Client: The target is a DUF7273 domain-containing protein from Caudoviricetes. Its helices mix greasy side chains with charged ones, mostly acidic. How does an antibody Fv cover the former without leaving the latter unpaired?

Target: MSFHGTEHDARHDISNELWTVSELLDAEGNASAARDARDAAVNVAHGVISVNRGIKAICKYENLLEGN

Starting Fv: VH: QVQLVESGGGLVKPGGSLRLSCAASGFTPPPPYMTWIRQAPGQGLEWVSYINSNNGATYYADSVKGRFTISRDNAKNSLFLQMNSLRVEDTAVYYCARRRLFMGFSVWGQGTTVTVSS VL: DIQMTQSPSSLSASVGDRVTITCRASQSSFIVVNWYQQKPGKAPKLLIYANDLLESGVPSRFSGSGSGTDFTLTISSLQPEDFATYYCQQSDLSGPWTFGQGTRLEIK

Here is the predicted structure of the unmutated complex.
């Protein structure tokens, strides 16, 4: 399938992943990081931050789940 | 301290089948994007297949599509690669690797060797 | 598939040298590049992910840069343990995730 679709598609996929990570962070009791991840999800979807910054946010919050 | 241990490699004739296993341990939450990567003797790395542990979607390199099947057992934290209709060019060390989105393959197993030879 | 082309295929250098290895993607897209080091008989080791983020435990002499189609791995002062083969690897959300053909870094 297309993994290099439109910018809108990329932003949507990144936003969805940030939202998923936020739910995992909530489940671990890290409500502050969860809230921040949801903010990033909204911001990448609406173009407030770049796609690259959205990708870096995914990396950041997934690292927190690993205890990094 | 995530660990991945591959098994199931061996010597097989062209046209044969093998089933590779990868046991994962030491991780929480459930790992997304478990992946098989192979390396033929003296050659570079080739992505083979991955499965999205969250939704079960599977993806294959064109070179193995229709011949290999990836699957998982979440209860046992295990990944499998069923390899059918094996060819000499499938000869390689097969690695199991864990990927998180965009973070690359941070955890690799030791590899299991598959040799396809008459 | 997106092809990743590494340059050079092999390189000779001395301890203390600054080394750069380049990786070029066949098309511009929303990808990032990861970099790996592999020594003979061992699994690859992740060095850099998401273009320029340093993996935990990797020495700071390794750095990454680039965007679009052109990406670079730099070793600022080569050490004896850095002689290895280096691979770039493109990454996006869904794959396929292709590797460059590798760059062999040798002494001298």
């Amino acid at each position: 399938m297309s993994f290099h679709g439109t910018e809108h598609d990329a932003r949507h996929d990144i936003s969805n992943e940030l939202w998923t990570v936020s739910e995992l962070l909530d489940a671990e009791g890290n409500a502050s990081a969860a809230r921040d991840a949801r903010d990033a999800a909204v911001n990448v979807a609406h173009g407030v931050i770049s796609v690259n910054r959205g990708i870096k946010a995914i990396c950041k919050y997934e690292n927190l789940l690993e205890g990094n | 301290q995530v660990q991945l241990v591959e098994s199931g490699g061996g010597l097989v004739k062209p046209g044969g089948s093998l089933r590779l296993s990868c046991a994962a341990s030491g991780f929480t939450p459930p790992p997304p994007y478990m992946t098989w990567i192979r390396q033929a003797p003296g050659q570079g790395l080739e992505w083979v297949s991955y499965i999205n542990s969250n939704n079960g979607a599977t993806y294959y390199a064109d070179s193995v599509k229709g011949r290999f099947t990836i699957s998982r057992d979440n209860a046992k934290n295990s990944l499998f690669l069923q390899m059918n209709s094996l060819r000499v060019e499938d000869t390689a060390v097969y690695y199991c690797a864990r990927r998180r989105l965009f973070m690359g393959f941070s955890v690799w197993g030791q590899g299991t060797t598959v040799t396809v030879s008459s | 598939d997106i092809q990743m082309t590494q340059s050079p295929s092999s390189l000779s250098a001395s301890v203390g040298d600054r080394v750069t290895i380049t990786c070029r993607a066949s098309q511009s897209s929303f990808i990032v590049v990861n970099w790996y080091q592999q020594k003979p008989g061992k699994a690859p080791k992740l060095l850099i992910y998401a273009n320029d983020l340093l993996e935990s435990g990797v020495p700071s002499r390794f750095s990454g840069s680039g965007s679009g189609t052109d990406f670079t791995l730099t070793i600022s002062s080569l050490q004896p343990e850095d002689f290895a083969t280096y691979y770039c690897q493109q990454s996006d959300l869904s794959g396929p995730w292709t590797f460059g053909q590798g760059t062999r870094l040798e002494i001298k």

Consultant: Every structure and binding outcome here is computed, not measured. H: and L: mark the binder's heavy and light chains, target residues have no prefix, and numbering is sequential along each chain. Each round builds on the incumbent, the best design so far.

Client: H:Arg98 forms a salt bridge with Glu66, and L:Ser29 grazes His4. What happens with H:Arg98 to Lys and L:Ser29 to Glu?

Consultant: Predicted binding stays put, so the start remains the incumbent. In a shifted pose, the lysine hydrogen-bonds to Asn68 and the glutamate rests on Met1, perhaps offsetting the lost bridge.

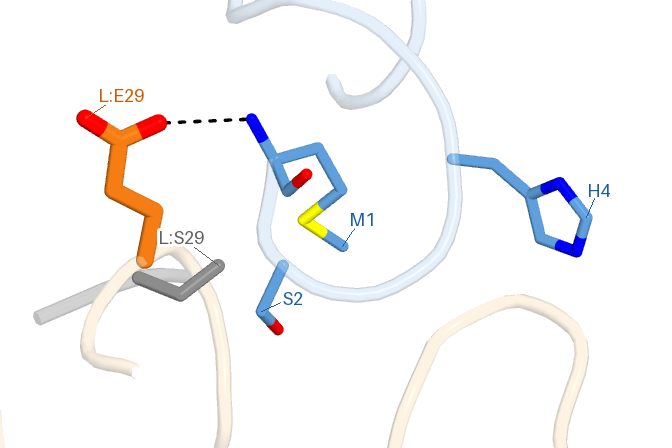
L:Ser29 to Glu near Met1 and His4, with the old side chain gray, the new orange and target residues blue. In every panel, a dashed line is a polar contact in that particular model; the text goes by what most predictions agree on, which may be fewer bonds.

Client: Neither H:Pro29 nor L:Ile31 steadily touches the target. Do H:Pro29 to His and L:Ile31 to Phe favour binding?

Consultant: They favour it in the prediction, and both carry forward. The histidine, in CDR-H1, packs against Glu28 and hydrogen-bonds to it. The phenylalanine finds no lasting partner, though an indirect contribution remains possible.

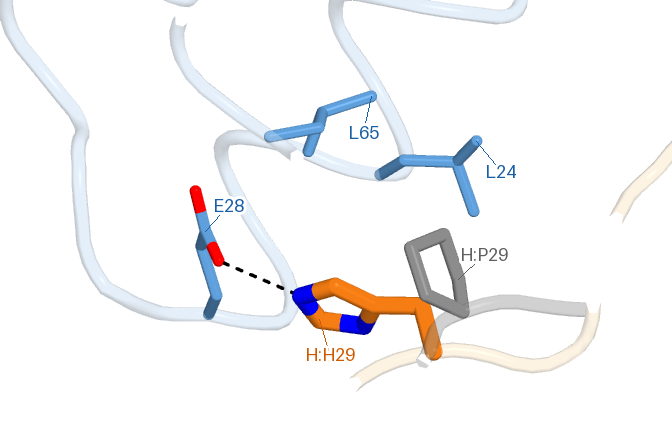
H:Pro29 to His near Leu24, Glu28 and Leu65.

Client: H:His29 holds Glu28, while L:Phe30 in CDR-L1 covers Glu7, Ala10 and Val51. What follows from H:His29 to Ala and L:Phe30 to Lys?

Consultant: Reduced predicted binding, so neither stays. Alanine loses Glu28 and lysine keeps only Ala10. Either lost ring could account for the decline.

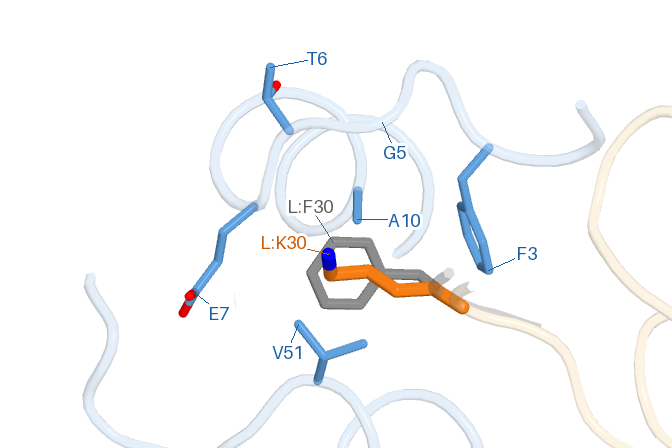
L:Phe30 to Lys near Glu7, Ala10 and Val51.

Client: L:Leu53 leans on Lys56, and L:Gly95 brushes Met1 and Ser2. Is binding worse with L:Leu53 to Ser and L:Gly95 to Pro?

Consultant: No, it is modelled as equivalent, and the incumbent stands. Serine trades packing for a hydrogen bond to Lys56, while proline makes no stable contact. Hydrogen bonds gained and lost elsewhere may balance out.

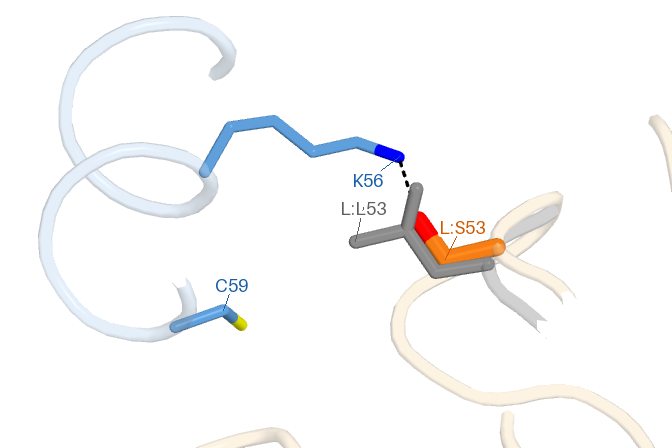
L:Leu53 to Ser near Lys56 and Cys59.

Client: H:Leu101 in CDR-H3 touches Glu17, and L:Phe30 still covers its patch. Is the binder improved by H:Leu101 to Lys and L:Phe30 to Tyr?

Consultant: It appears not; predicted binding holds steady, and neither is kept. Lysine forms a salt bridge with Glu17, and tyrosine adds Phe3 packing and a hydrogen bond to Glu7. The cost of shedding water may cancel these gains.

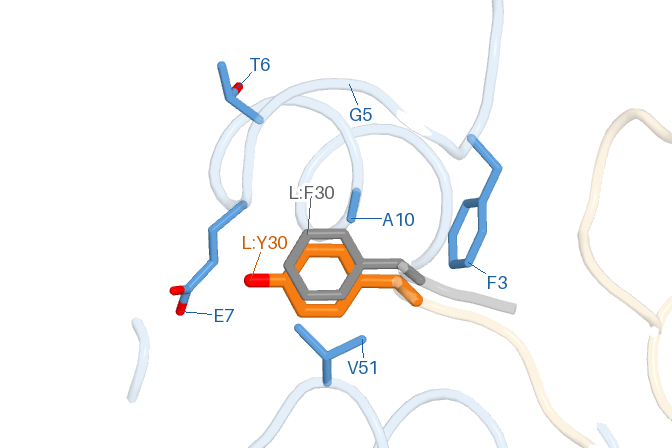
L:Phe30 to Tyr near Phe3, Glu7, Ala10 and Val51.

Client: Framework residue L:Tyr49 lies against Cys59 and hydrogen-bonds to Asn63; L:Leu93 in CDR-L3 meets Asp13 and Ile14. Where do L:Tyr49 to Leu and L:Leu93 to Tyr leave us?

Consultant: Behind the incumbent in predicted binding, so both are dropped. The new leucine only skims Cys59, the tyrosine has no steady partner, and the shifted pose loses the Glu66 bridge. Each replacement may fit its site poorly.

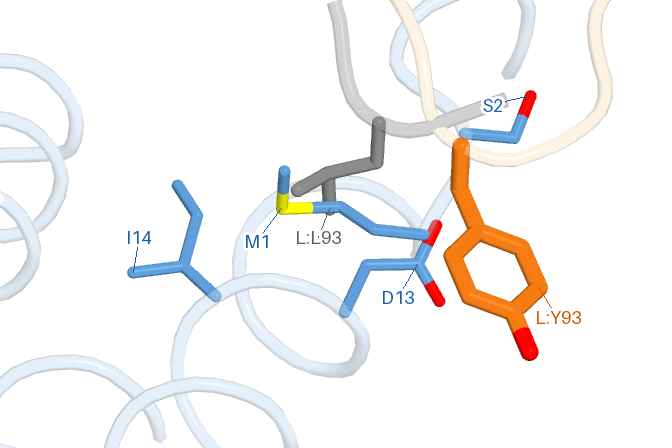
L:Leu93 to Tyr near Asp13 and Ile14.

Client: H:Met103 in CDR-H3 rests on Cys59 and Asn63; L:Pro96 has no regular contact. What happens with H:Met103 to Lys and L:Pro96 to Thr?

Consultant: Predicted binding increases greatly, and both are kept. Lysine hydrogen-bonds to Asn63, while threonine remains unengaged. The pose shifts: H:Arg98 leaves Glu66 for the Asn68 backbone, and H:Val2 meets Gly67. A donor plausibly suits the Asn63 amide better than methionine does, but removing proline could also let CDR-L3 adjust.

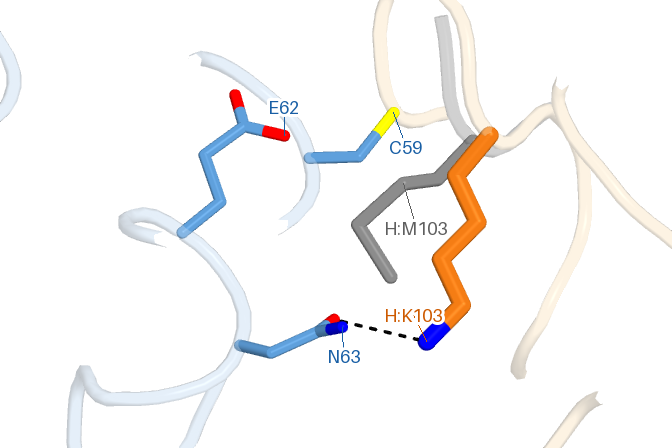
H:Met103 to Lys near Cys59, Glu62 and Asn63.

Client: H:Arg100 now forms a salt bridge with Glu62 and hydrogen-bonds to Asn63 and the Cys59 backbone; H:Leu101 has no steady partner. Do H:Arg100 to Tyr and H:Leu101 to Ile favour binding?

Consultant: They are predicted to disfavour it and are discarded. The pose moves, with tyrosine against Glu62, Leu65 and Glu66, and isoleucine against Glu17. Extra packing probably cannot replace arginine's charge and hydrogen bonds.

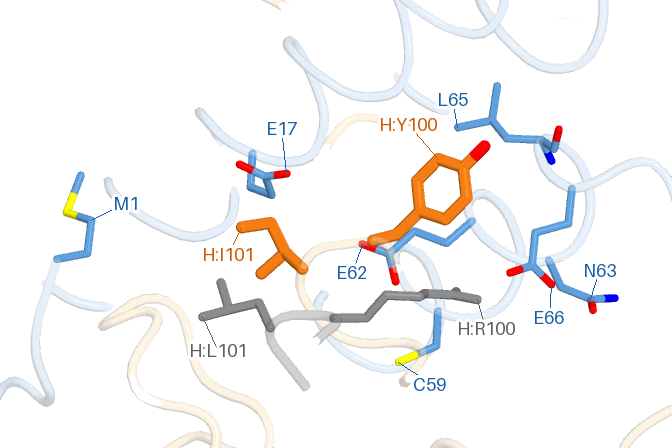
H:Arg100 to Tyr and H:Leu101 to Ile near Glu17, Glu62 and Asn63.

Client: L:Ser29 grazes Phe3, and L:Asp52 in CDR-L2 pairs with Lys56. What follows from L:Ser29 to Ala and L:Asp52 to Asn?

Consultant: Sharply reduced predicted binding; the incumbent stays. Alanine brushes His4, asparagine turns the Lys56 salt bridge into a hydrogen bond, and H:Arg100 loses its Glu62 bridge. Lost charge pairing is the likeliest cause.

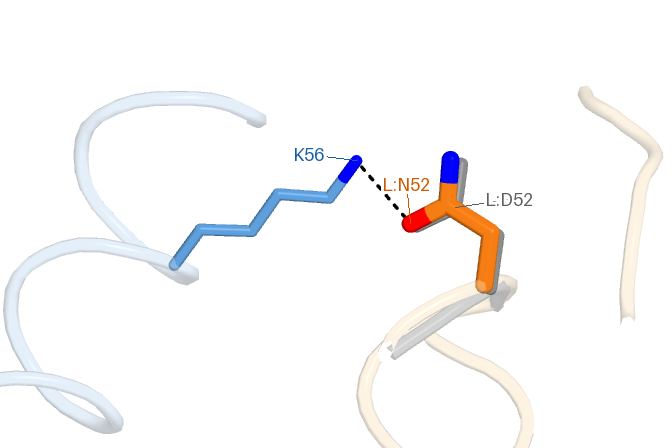
L:Asp52 to Asn beside Lys56.

Client: L:Tyr49 engages Cys59 and Asn63, while L:Ser94 skims Phe3. Is binding worse with L:Tyr49 to Phe and L:Ser94 to Thr?

Consultant: Yes, far worse as modelled, so neither stays. Threonine packs against Phe3. Phenylalanine keeps Cys59 but cannot hydrogen-bond to Asn63, and the Glu62 bridge and Lys56 packing also go. The hydroxyl may help position this whole region.

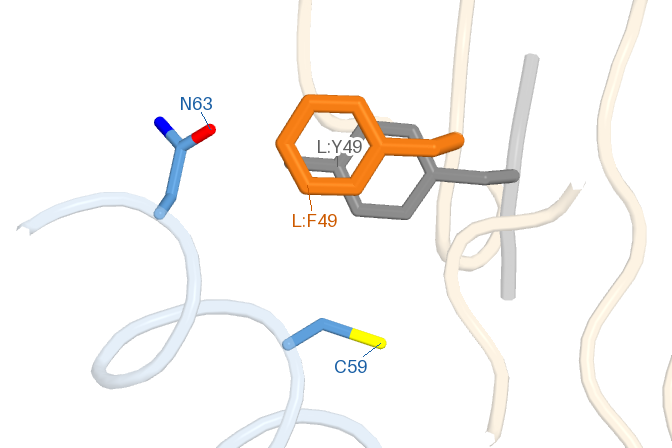
L:Tyr49 to Phe near Cys59 and Asn63.

Client: H:Lys103 and L:Tyr49 both hydrogen-bond to Asn63. Is the binder improved by H:Lys103 to His and L:Tyr49 to Trp?

Consultant: It appears not; computed binding worsens greatly, and both are dropped. Histidine scarcely reaches Asn63, tryptophan retains only Cys59, and the Glu62 bridge breaks. Donors here seem to need suitable reach and direction.

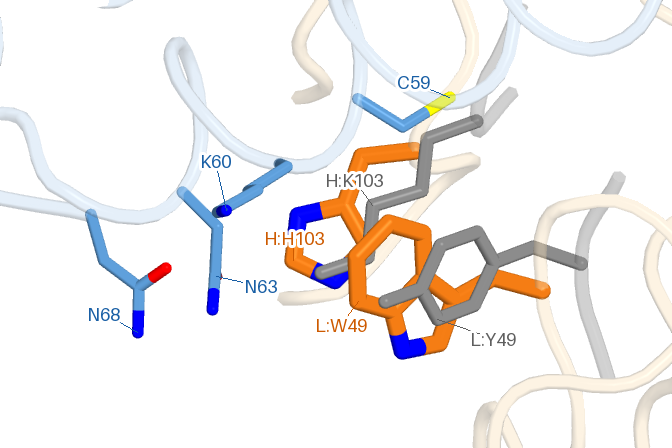
L:Tyr49 to Trp and H:Lys103 to His near Cys59 and Asn63.

Client: L:Ser29 brushes Phe3, and L:Phe30 covers Phe3, Glu7, Ala10 and Val51. Where do L:Ser29 to Leu and L:Phe30 to Tyr stand?

Consultant: Level in predicted binding with the incumbent, which remains. Leucine hardly engages, and tyrosine covers the same patch, suggesting either ring serves. The Glu62 bridge goes here too, perhaps offset by new CDR-L3 contacts with Met1 and Phe3.

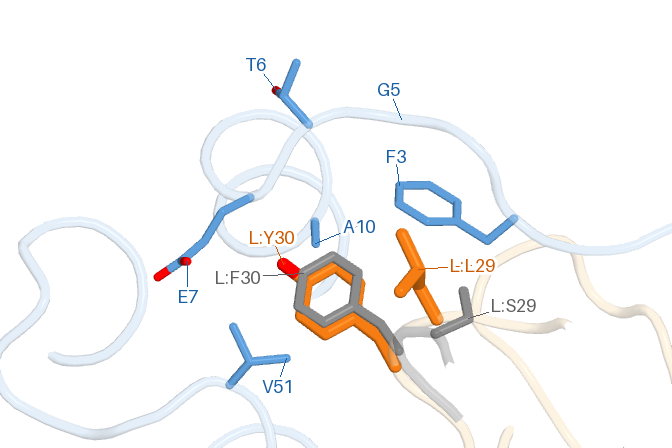
L:Phe30 to Tyr and L:Ser29 to Leu near Phe3, Glu7, Ala10 and Val51.

Client: H:Arg100 holds Cys59, Glu62 and Asn63, and L:Phe30 has that same patch. What happens with H:Arg100 to Gly and L:Phe30 to Tyr?

Consultant: Predicted binding decreases, so neither is kept. Glycine only just reaches Glu62, while tyrosine retains the patch except Phe3. Since tyrosine is tolerated in earlier rounds, the missing arginine is the likelier cause.

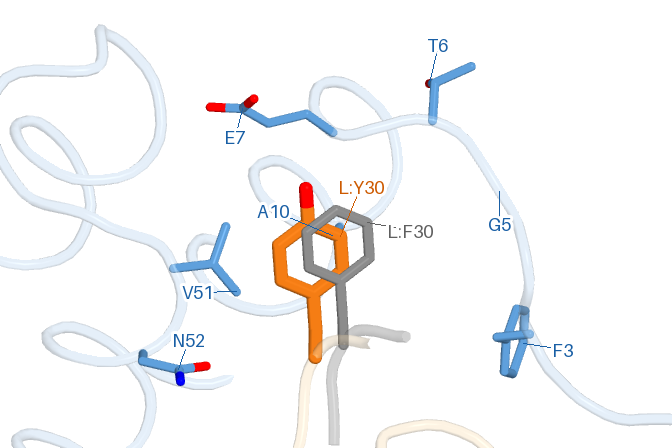
L:Phe30 to Tyr near Glu7, Ala10 and Val51.

Client: H:Phe27 grazes Gly67, and H:Arg98 hydrogen-bonds to Asn68's backbone and side chain. Do H:Phe27 to Leu and H:Arg98 to Lys favour binding?

Consultant: They disfavour it in the prediction, and the incumbent holds. Leucine still grazes Gly67, but lysine keeps only the backbone bond. Arginine's branched donor group may matter more in this pose than in the starting one, though the leucine could contribute.

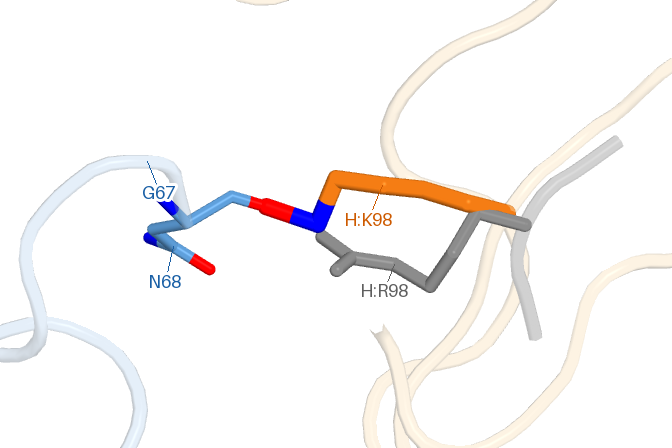
H:Arg98 to Lys near Gly67 and Asn68.

Client: H:Leu101 lacks a steady contact, and L:Leu93 now touches Phe3 and Asp13. What follows from H:Leu101 to Lys and L:Leu93 to Ile?

Consultant: Enhanced predicted binding, and both carry forward. Lysine forms a salt bridge with Glu17, and isoleucine fits against Ala10, Asp13 and Ile14. That bridge brings no net gain in the earlier pairing, so the benefit may depend on isoleucine's shape or the altered pose.

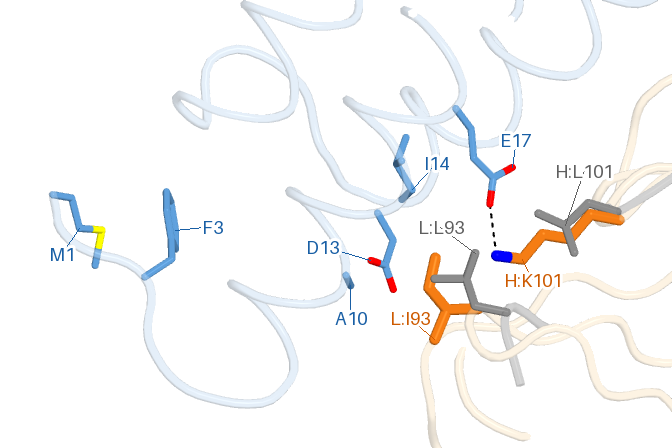
L:Leu93 to Ile and H:Leu101 to Lys near Ala10, Asp13, Ile14 and Glu17.

Client: Which design is best overall?

Consultant: This incumbent, predicted to bind far better than the start, with a confidently modelled interface. It carries H:Pro29 to His, H:Leu101 to Lys, H:Met103 to Lys, L:Ile31 to Phe, L:Leu93 to Ile and L:Pro96 to Thr.

Final Fv: VH: QVQLVESGGGLVKPGGSLRLSCAASGFTHPPPYMTWIRQAPGQGLEWVSYINSNNGATYYADSVKGRFTISRDNAKNSLFLQMNSLRVEDTAVYYCARRRKFKGFSVWGQGTTVTVSS VL: DIQMTQSPSSLSASVGDRVTITCRASQSSFFVVNWYQQKPGKAPKLLIYANDLLESGVPSRFSGSGSGTDFTLTISSLQPEDFATYYCQQSDISGTWTFGQGTRLEIK

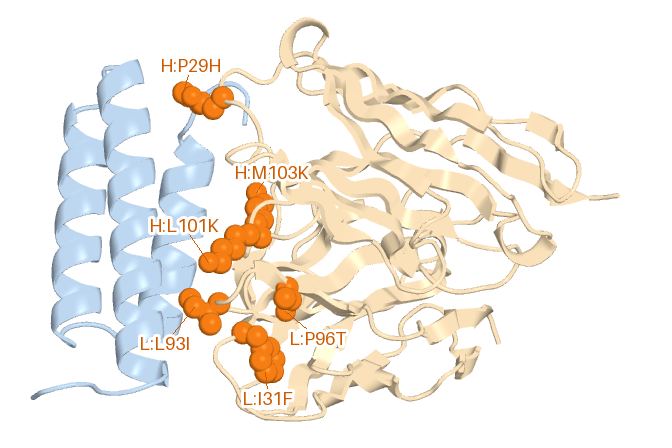
The final complex, with the target pale blue, the binder pale orange and changed side chains as orange spheres.

Client: What does this target want from a binder?

Consultant: The changes come in pairs, so individual roles are inferred. The predictions favour long, positive hydrogen-bond donors in CDR-H3: H:Arg98 for Asn68, H:Arg100 for Glu62 and Asn63, H:Lys101 for Glu17 and H:Lys103 for Asn63. They also favour H:His29 at Glu28, the hydroxyl of L:Tyr49 at Asn63, and acidic L:Asp52 opposite Lys56.

For packing, they favour an aromatic ring like L:Phe30 over Ala10 and Val51, and aliphatic L:Ile93 beside Ile14. H:Phe102 covers Ile55 and Ile58, though no change tests it. They argue against lysine replacing L:Phe30, a bulky ring replacing L:Ile93, neutralising L:Asp52 or H:Arg100, and giving up the hydrogen bonds around Asn63.